# Designing a minibinder against a Bacterioplanoides nucleotidyltransferase domain protein

The target was a nucleotidyltransferase domain-containing protein from unclassified Bacterioplanoides.

Target sequence: MQLPEPLLQQVSTYLQQQGVLAAWLYGSFAQGTANQQSDIVLALLLPESSNSWQQLPEFDSALSDLNQRTVNSISIIEAPTPLAYEAIEGKRLFGEGQAMLIEQRVWSKWEDFKYWSQQE

Starting binder sequence: MKRRLKRIIKDFLETIEYFLKKFVGKFRFERKKSGGKNPKEIFKKLLKRFLHELFHFFKNFFKRLQ

Predicted structure:
Amino acid sequence: MQLPEPLLQQVSTYLQQQGVLAAWLYGSFAQGTANQQSDIVLALLLPESSNSWQQLPEFDSALSDLNQRTVNSISIIEAPTPLAYEAIEGKRLFGEGQAMLIEQRVWSKWEDFKYWSQQE
Amino acid sequence: MKRRLKRIIKDFLETIEYFLKKFVGKFRFERKKSGGKNPKEIFKKLLKRFLHELFHFFKNFFKRLQ
Repeated sequence: MQLPEPLLQQVSTYLQQQGVLAAWLYGSFAQGTANQQSDIVLALLLPESSNSWQQLPEFDSALSDLNQRTVNSISIIEAPTPLAYEAIEGKRLFGEGQAMLIEQRVWSKWEDFKYWSQQE
Repeated sequence: MKRRLKRIIKDFLETIEYFLKKFVGKFRFERKKSGGKNPKEIFKKLLKRFLHELFHFFKNFFKRLQ
């Protein structure tokens, strides 16, 4: 099951209006394995001045109402590397160059660790 | 070799801590939104969601370590 493109556009528009710099859709909807009970799972790049612990629940609530489905979000820069890596493997919704820099940083941390553990 | 294992364990524990902090933030938001009503129901709902997130993370994390 995939999300309709108009809905993805509405999600992206809402997040951009809130000042979110980049977003990734990950989990079952990004993998094509979602069903009627699946959560929409997002990773968000917030401005450095943001308080994610206060803002993310508000975004989750508003987006859940919009989608009539549970939405769960994380902060991509505050999430530990394993969680951030899972997120960047998903679908980038917006953010362009800022998203690319985050993806490169996360990928590098994950691949460096993976290669060395296999060789040792 | 041991430093890589310590990093894996550290990242794992930090991810659990992140989910716990997220749980607390959602609990505070939902209590404020409900005007303090039904804290037991809010807690149960969010705890179930927290455990689901942990299970999903463990499954995907070990899959990606291969």

All structures and binding outcomes described here were computed, and none was measured.

## The binder's N-terminus and the two helices

The M1W mutant was predicted to bind more weakly than the starting design, which remained the template (the best design so far). The binder's Met1 had made a backbone hydrogen bond to target Glu120, whereas Trp1 found no steady partner. The bulky ring may have unsettled this end of the chain, and new contacts from binder Arg3 and Arg49 apparently did not compensate.

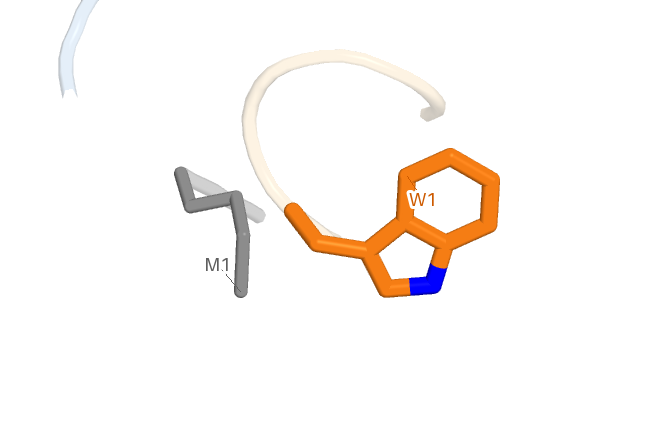
M1W, with the old binder overlaid on the new pose and no target residue near enough to draw; close-ups show old side chains in gray, new ones in orange and target residues in blue. Dashes in these pictures mark polar contacts in a single prediction; the discussion ignores those that don't recur across predictions.

Combining R4F, F29M and R64T also underperformed in silico. In the template, Arg4 lay against target Phe113, Phe29 covered target Pro57, Glu58 and Ser61, and Arg64 formed a salt bridge with target Glu89. The mutant could not be placed reliably on the target, so its contacts and the responsible edit remained unknown.

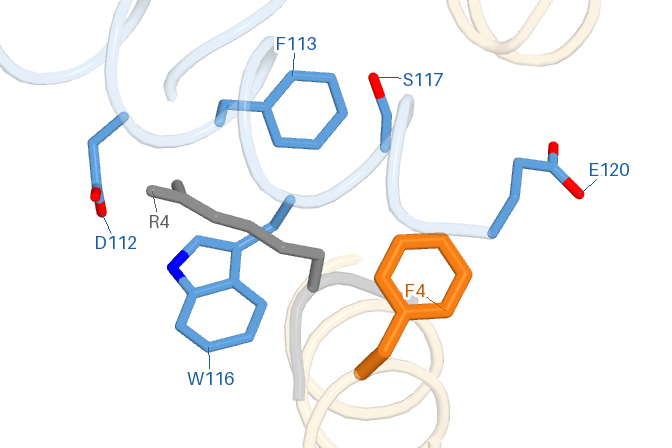
R4F with target Asp112, Phe113, Trp116, Ser117 and Glu120.

## Helix 1 and the target's Pro80 and Pro57

T15V was predicted to improve binding and was carried forward. Thr15, in the binder's first helix, had only grazed target Pro80, while Val15 settled against it. Valine has nearly the shape of threonine but a methyl in place of the hydroxyl, which probably suited the nonpolar proline ring.

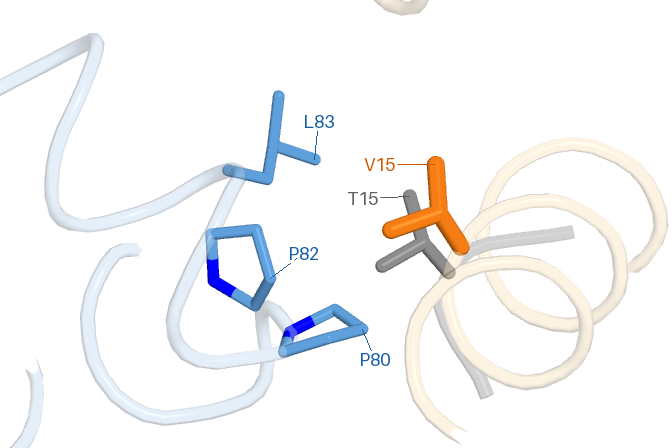
T15V with target Pro80, Pro82 and Leu83.

The calculation favored the mutant carrying F29Y, E30L, R49S and E53Q, which became the template. On helix 1, Tyr29 kept the old phenylalanine's partners, and Leu30 brushed target Ser61. On helix 2, Ser49 exchanged a salt bridge with target Asp39 for hydrogen bonds to Asp39 and Asn72, and Gln53 made fuller contact with that asparagine. Binder Lys22 and Lys33 also gained salt bridges to target Asp60 and Asp65, respectively. Removing two glutamates may have helped near this acidic surface, but no edit could be credited alone.

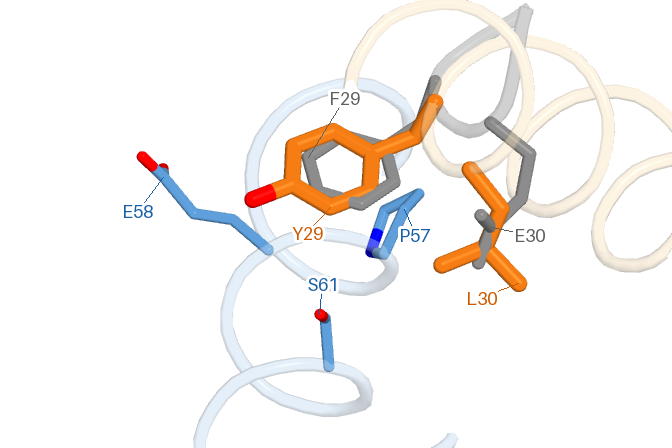
F29Y and E30L with target Pro57, Glu58 and Ser61.

E14D left predicted binding about the same and was not kept. The shorter Asp14 still rested on target Pro80, as Glu14 had, so the extra methylene seemed unimportant.

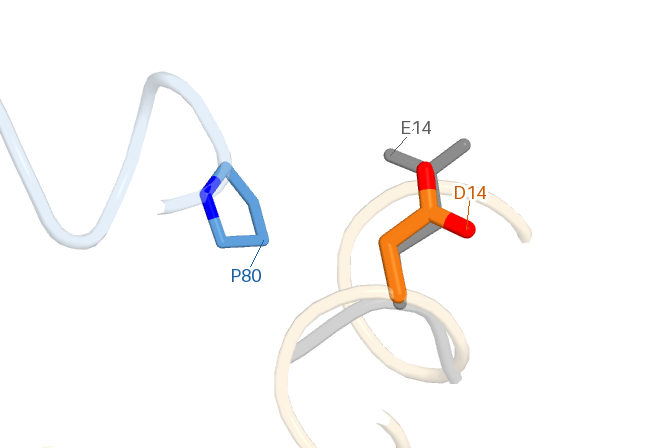
E14D with target Pro80.

## The target's C-terminus and Asn72

With R4E, S49H and Q53T, the mutant was predicted to bind far more weakly. Binder Arg4 had formed a salt bridge with target Glu120, but Glu4 lay against Gln119 instead. His49 kept a hydrogen bond to target Asp39 but not to Asn72, and Thr53 lost touch with Asn72 too. Reversing a charge beside a glutamate and releasing Asn72 were both plausible costs, and this mutant could not separate them.

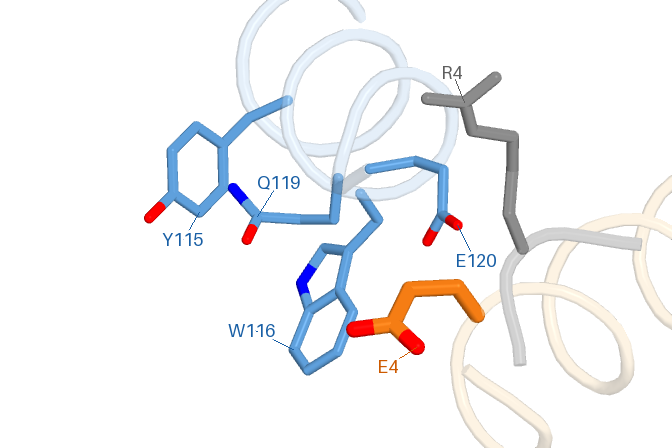
R4E with target Tyr115, Trp116, Gln119 and Glu120.

## The surface around target Trp53 and Asp60

Together, D11A, K21L and K22L outperformed the template in silico, and all three were carried forward. Ala11 kept target Phe113 but let go of Pro82. Leu21 stayed against target Trp53 and added a backbone hydrogen bond to it. Leu22 retained only target Ile74, giving up the lysine's contact with Trp53 and its bonds to Asp60 and Ser73. Elsewhere, binder Leu65 gained contact with target Trp110 and Phe113. Taking charges away from nonpolar surfaces may have outweighed the lost bonds, though each edit's share was unclear.

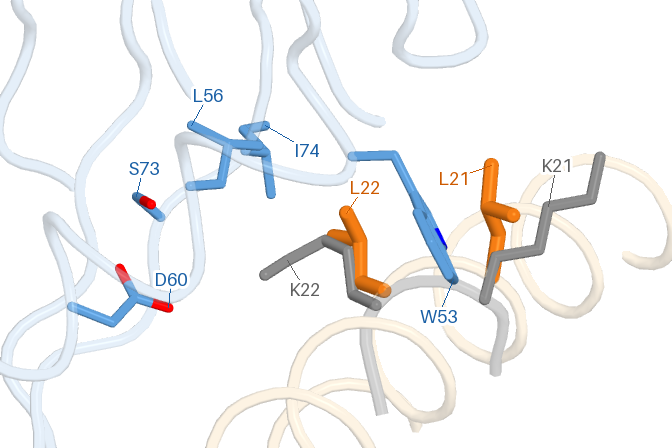
K21L and K22L with target Trp53, Leu56, Asp60, Ser73 and Ile74.

The calculation saw little difference when L22K, G25F and H56D were combined, so the template stood. Restored Lys22 regained target Trp53 and the hydrogen bond to the Ser73 backbone, and Phe25 leaned on Trp53, which the glycine had hardly reached. Asp56 lost the histidine's hydrogen bond to target Glu86. Gains and losses may have cancelled, or each may have been small.

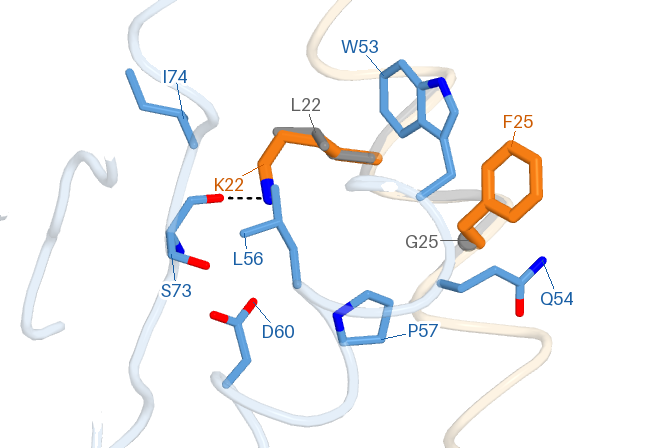
L22K and G25F with target Trp53, Gln54, Leu56, Pro57, Asp60, Ser73 and Ile74.

K26S was predicted to impair binding. The binder's Lys26 had formed a salt bridge with target Asp60 and hydrogen bonds to Asn72 and the Val71 backbone. Ser26 merely skimmed target Pro57. Because this edit stood alone, it was good evidence that the long, positively charged side chain mattered here.

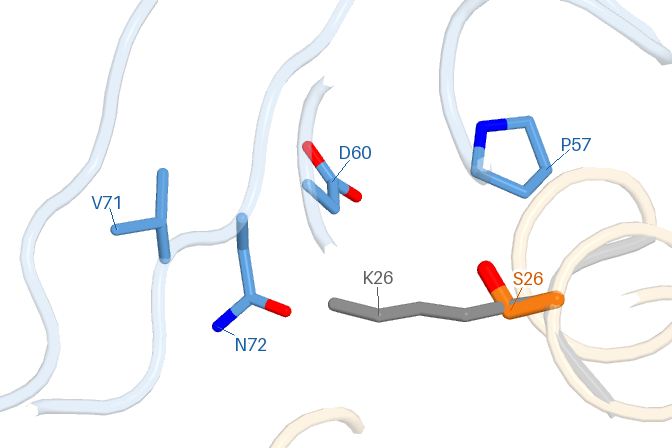
K26S with target Pro57, Asp60, Val71 and Asn72.

K45L had no appreciable effect on predicted binding and was set aside. Lysine and leucine at this helix 2 position both made only glancing contact with target Thr70, suggesting a peripheral site.

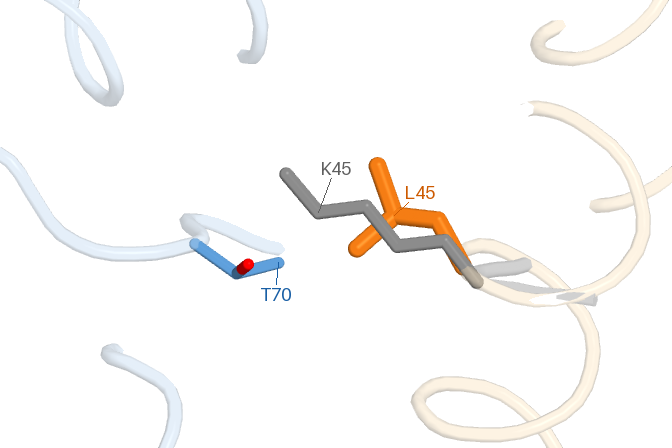
K45L with target Thr70.

The mutant with M1A, K26H and Y29I was disfavored by the calculation. Ala1, like Met1 in this template, hardly met target Glu120. His26 hydrogen-bonded to target Asp60 but lacked the salt bridge and the bonds to Val71 and Asn72. Ile29 kept target Pro57 and reached Gln54, but left Glu58 and Ser61. The result fitted a need for Lys26, although the other edits could have contributed.

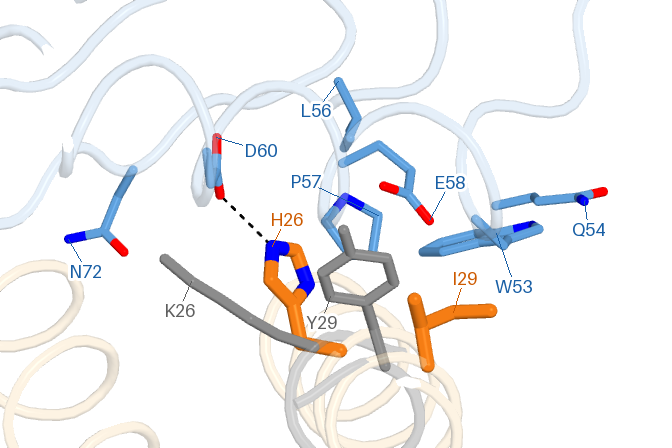
K26H and Y29I with target Trp53, Gln54, Leu56, Pro57, Glu58, Asp60 and Asn72.

Predicted binding was essentially unchanged by S49N, and the template kept its serine. Binder Ser49 had hydrogen-bonded to target Asp39, whereas Asn49 bonded to Asn72. One small polar residue could apparently stand in for another.

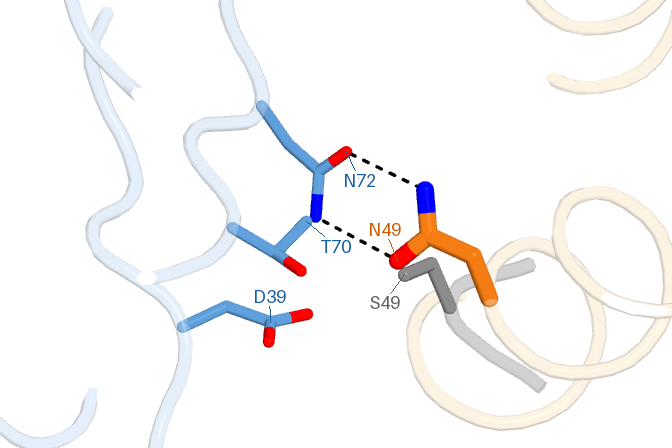
S49N with target Asp39, Thr70 and Asn72.

The L21A mutant performed much like the template in silico and was not adopted. Ala21 still touched target Trp53, though without the backbone hydrogen bond, and binder Tyr18 and Leu22 now met that ring as well. Neither leucine's bulk nor that bond appeared essential.

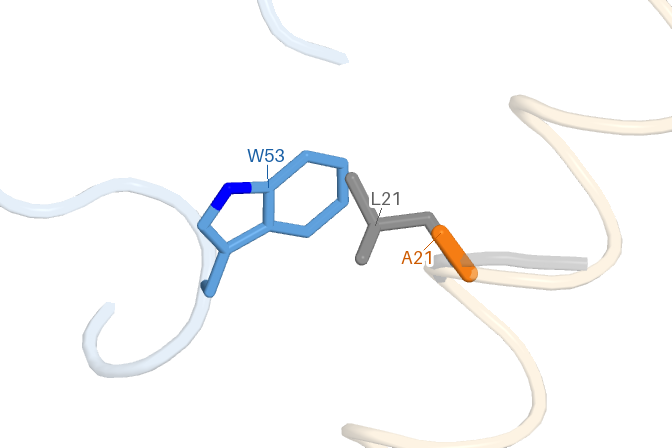
L21A with target Trp53.

## The target's Pro80 to Glu86 stretch and Trp110

F19M, K33D and F61L together were predicted to weaken binding. Met19 preserved the contact with target Leu83, but Asp33 lost the lysine's hydrogen bond to target Ser61. Binder Phe61 had spanned target Pro82, Trp110 and Phe113, while Leu61 reached only Trp110. A less well filled hydrophobic patch and a new negative charge near acidic target residues were both possible causes.

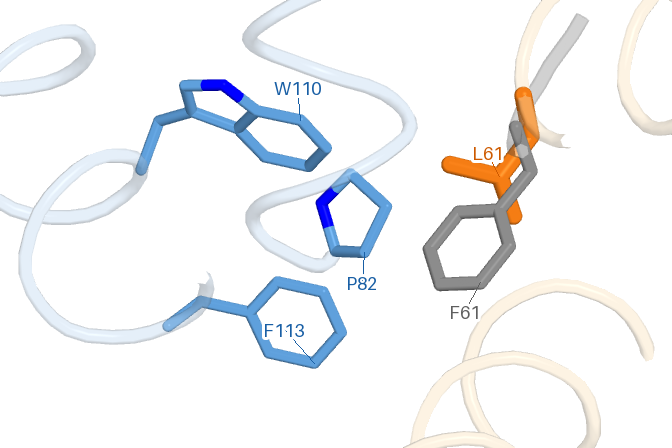
F61L with target Pro82, Trp110 and Phe113.

H56T was neither favored nor disfavored by the calculation, and the template stayed. Thr56 gave up the histidine's contact with target Gly27 and its hydrogen bond to Glu86. Binder Asn60 bonded to Glu86 instead, which may explain the tolerance.

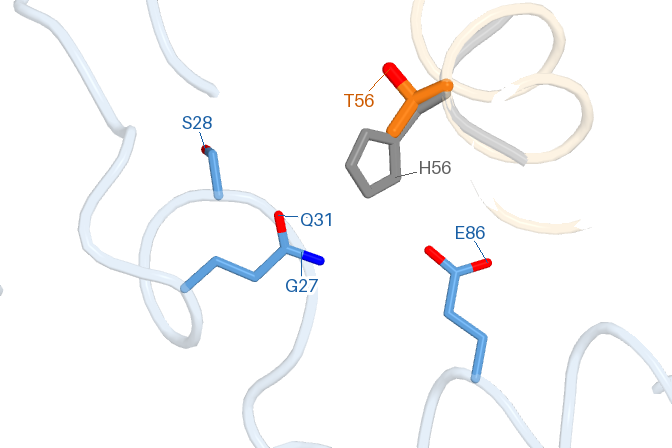
H56T with target Gly27, Ser28, Gln31 and Glu86.

The mutant combining R7Q, Y18F and F19Y underperformed the template in silico. Gln7 traded the arginine's contact with target Trp116 for a hydrogen bond to the Ser117 backbone, and Tyr19 stayed on target Leu83. Phe18 kept the tyrosine's seat among target Ile74, Glu78, Ala79, Pro80 and Leu83, but had no hydroxyl to bond to the Ser75 backbone. Binder Lys26 also lost its bond to target Val71. The missing hydroxyl was a reasonable suspect, but it was not tested alone.

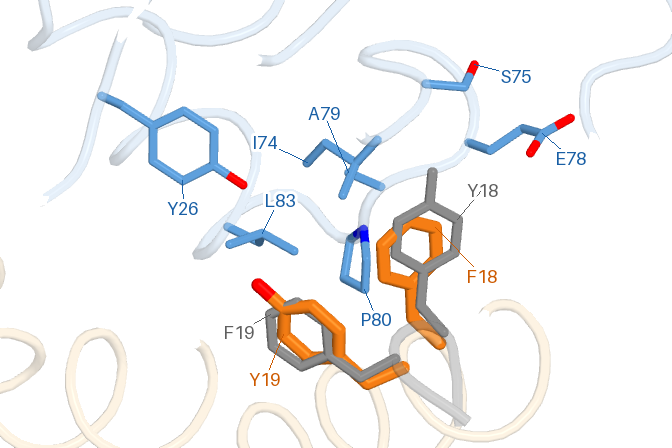
Y18F and F19Y with target Tyr26, Ile74, Ser75, Glu78, Ala79, Pro80 and Leu83.

## The interface as a whole

The best design carried D11A, T15V, K21L, K22L, F29Y, E30L, R49S and E53Q. It was predicted to bind far more tightly than the starting design, with a confidently modelled interface.

Final binder sequence: MKRRLKRIIKAFLEVIEYFLLLFVGKFRYLRKKSGGKNPKEIFKKLLKSFLHQLFHFFKNFFKRLQ

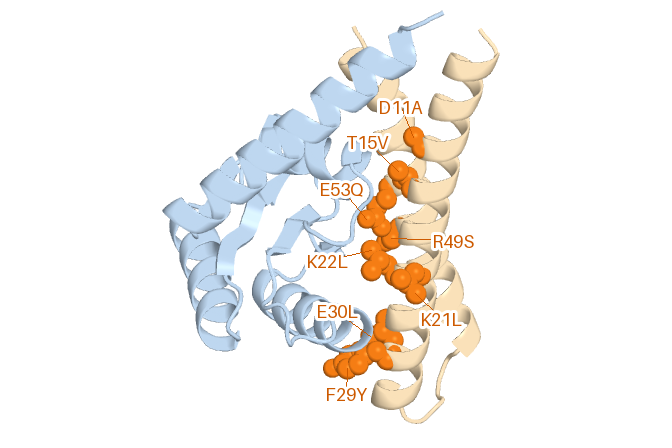
The final complex, with the target in pale blue, the binder in pale orange and side chains that differ from the start as orange spheres.

The predictions favored a binder that covered the target's nonpolar surface and anchored itself with well-placed polar groups. Single edits gave the clearest support to binder Val15 against target Pro80 and binder Lys26 at target Asp60, Val71 and Asn72.

Grouped edits suggested, less firmly, keeping binder Tyr18 with its hydroxyl at target Ser75, an aromatic residue at position 29 over target Pro57, and binder Phe61 across target Pro82, Trp110 and Phe113. They also pointed toward uncharged side chains at binder positions 11 and 21, a small polar one at 49, and glutamine at 53 beside target Asn72. Binder positions 14, 45 and 56 tolerated the substitutions tried.

The predictions argued against tryptophan at binder position 1 and against shortening Lys26, and more tentatively against acidic residues at binder positions 4 and 33, which lay near the target's own carboxylates.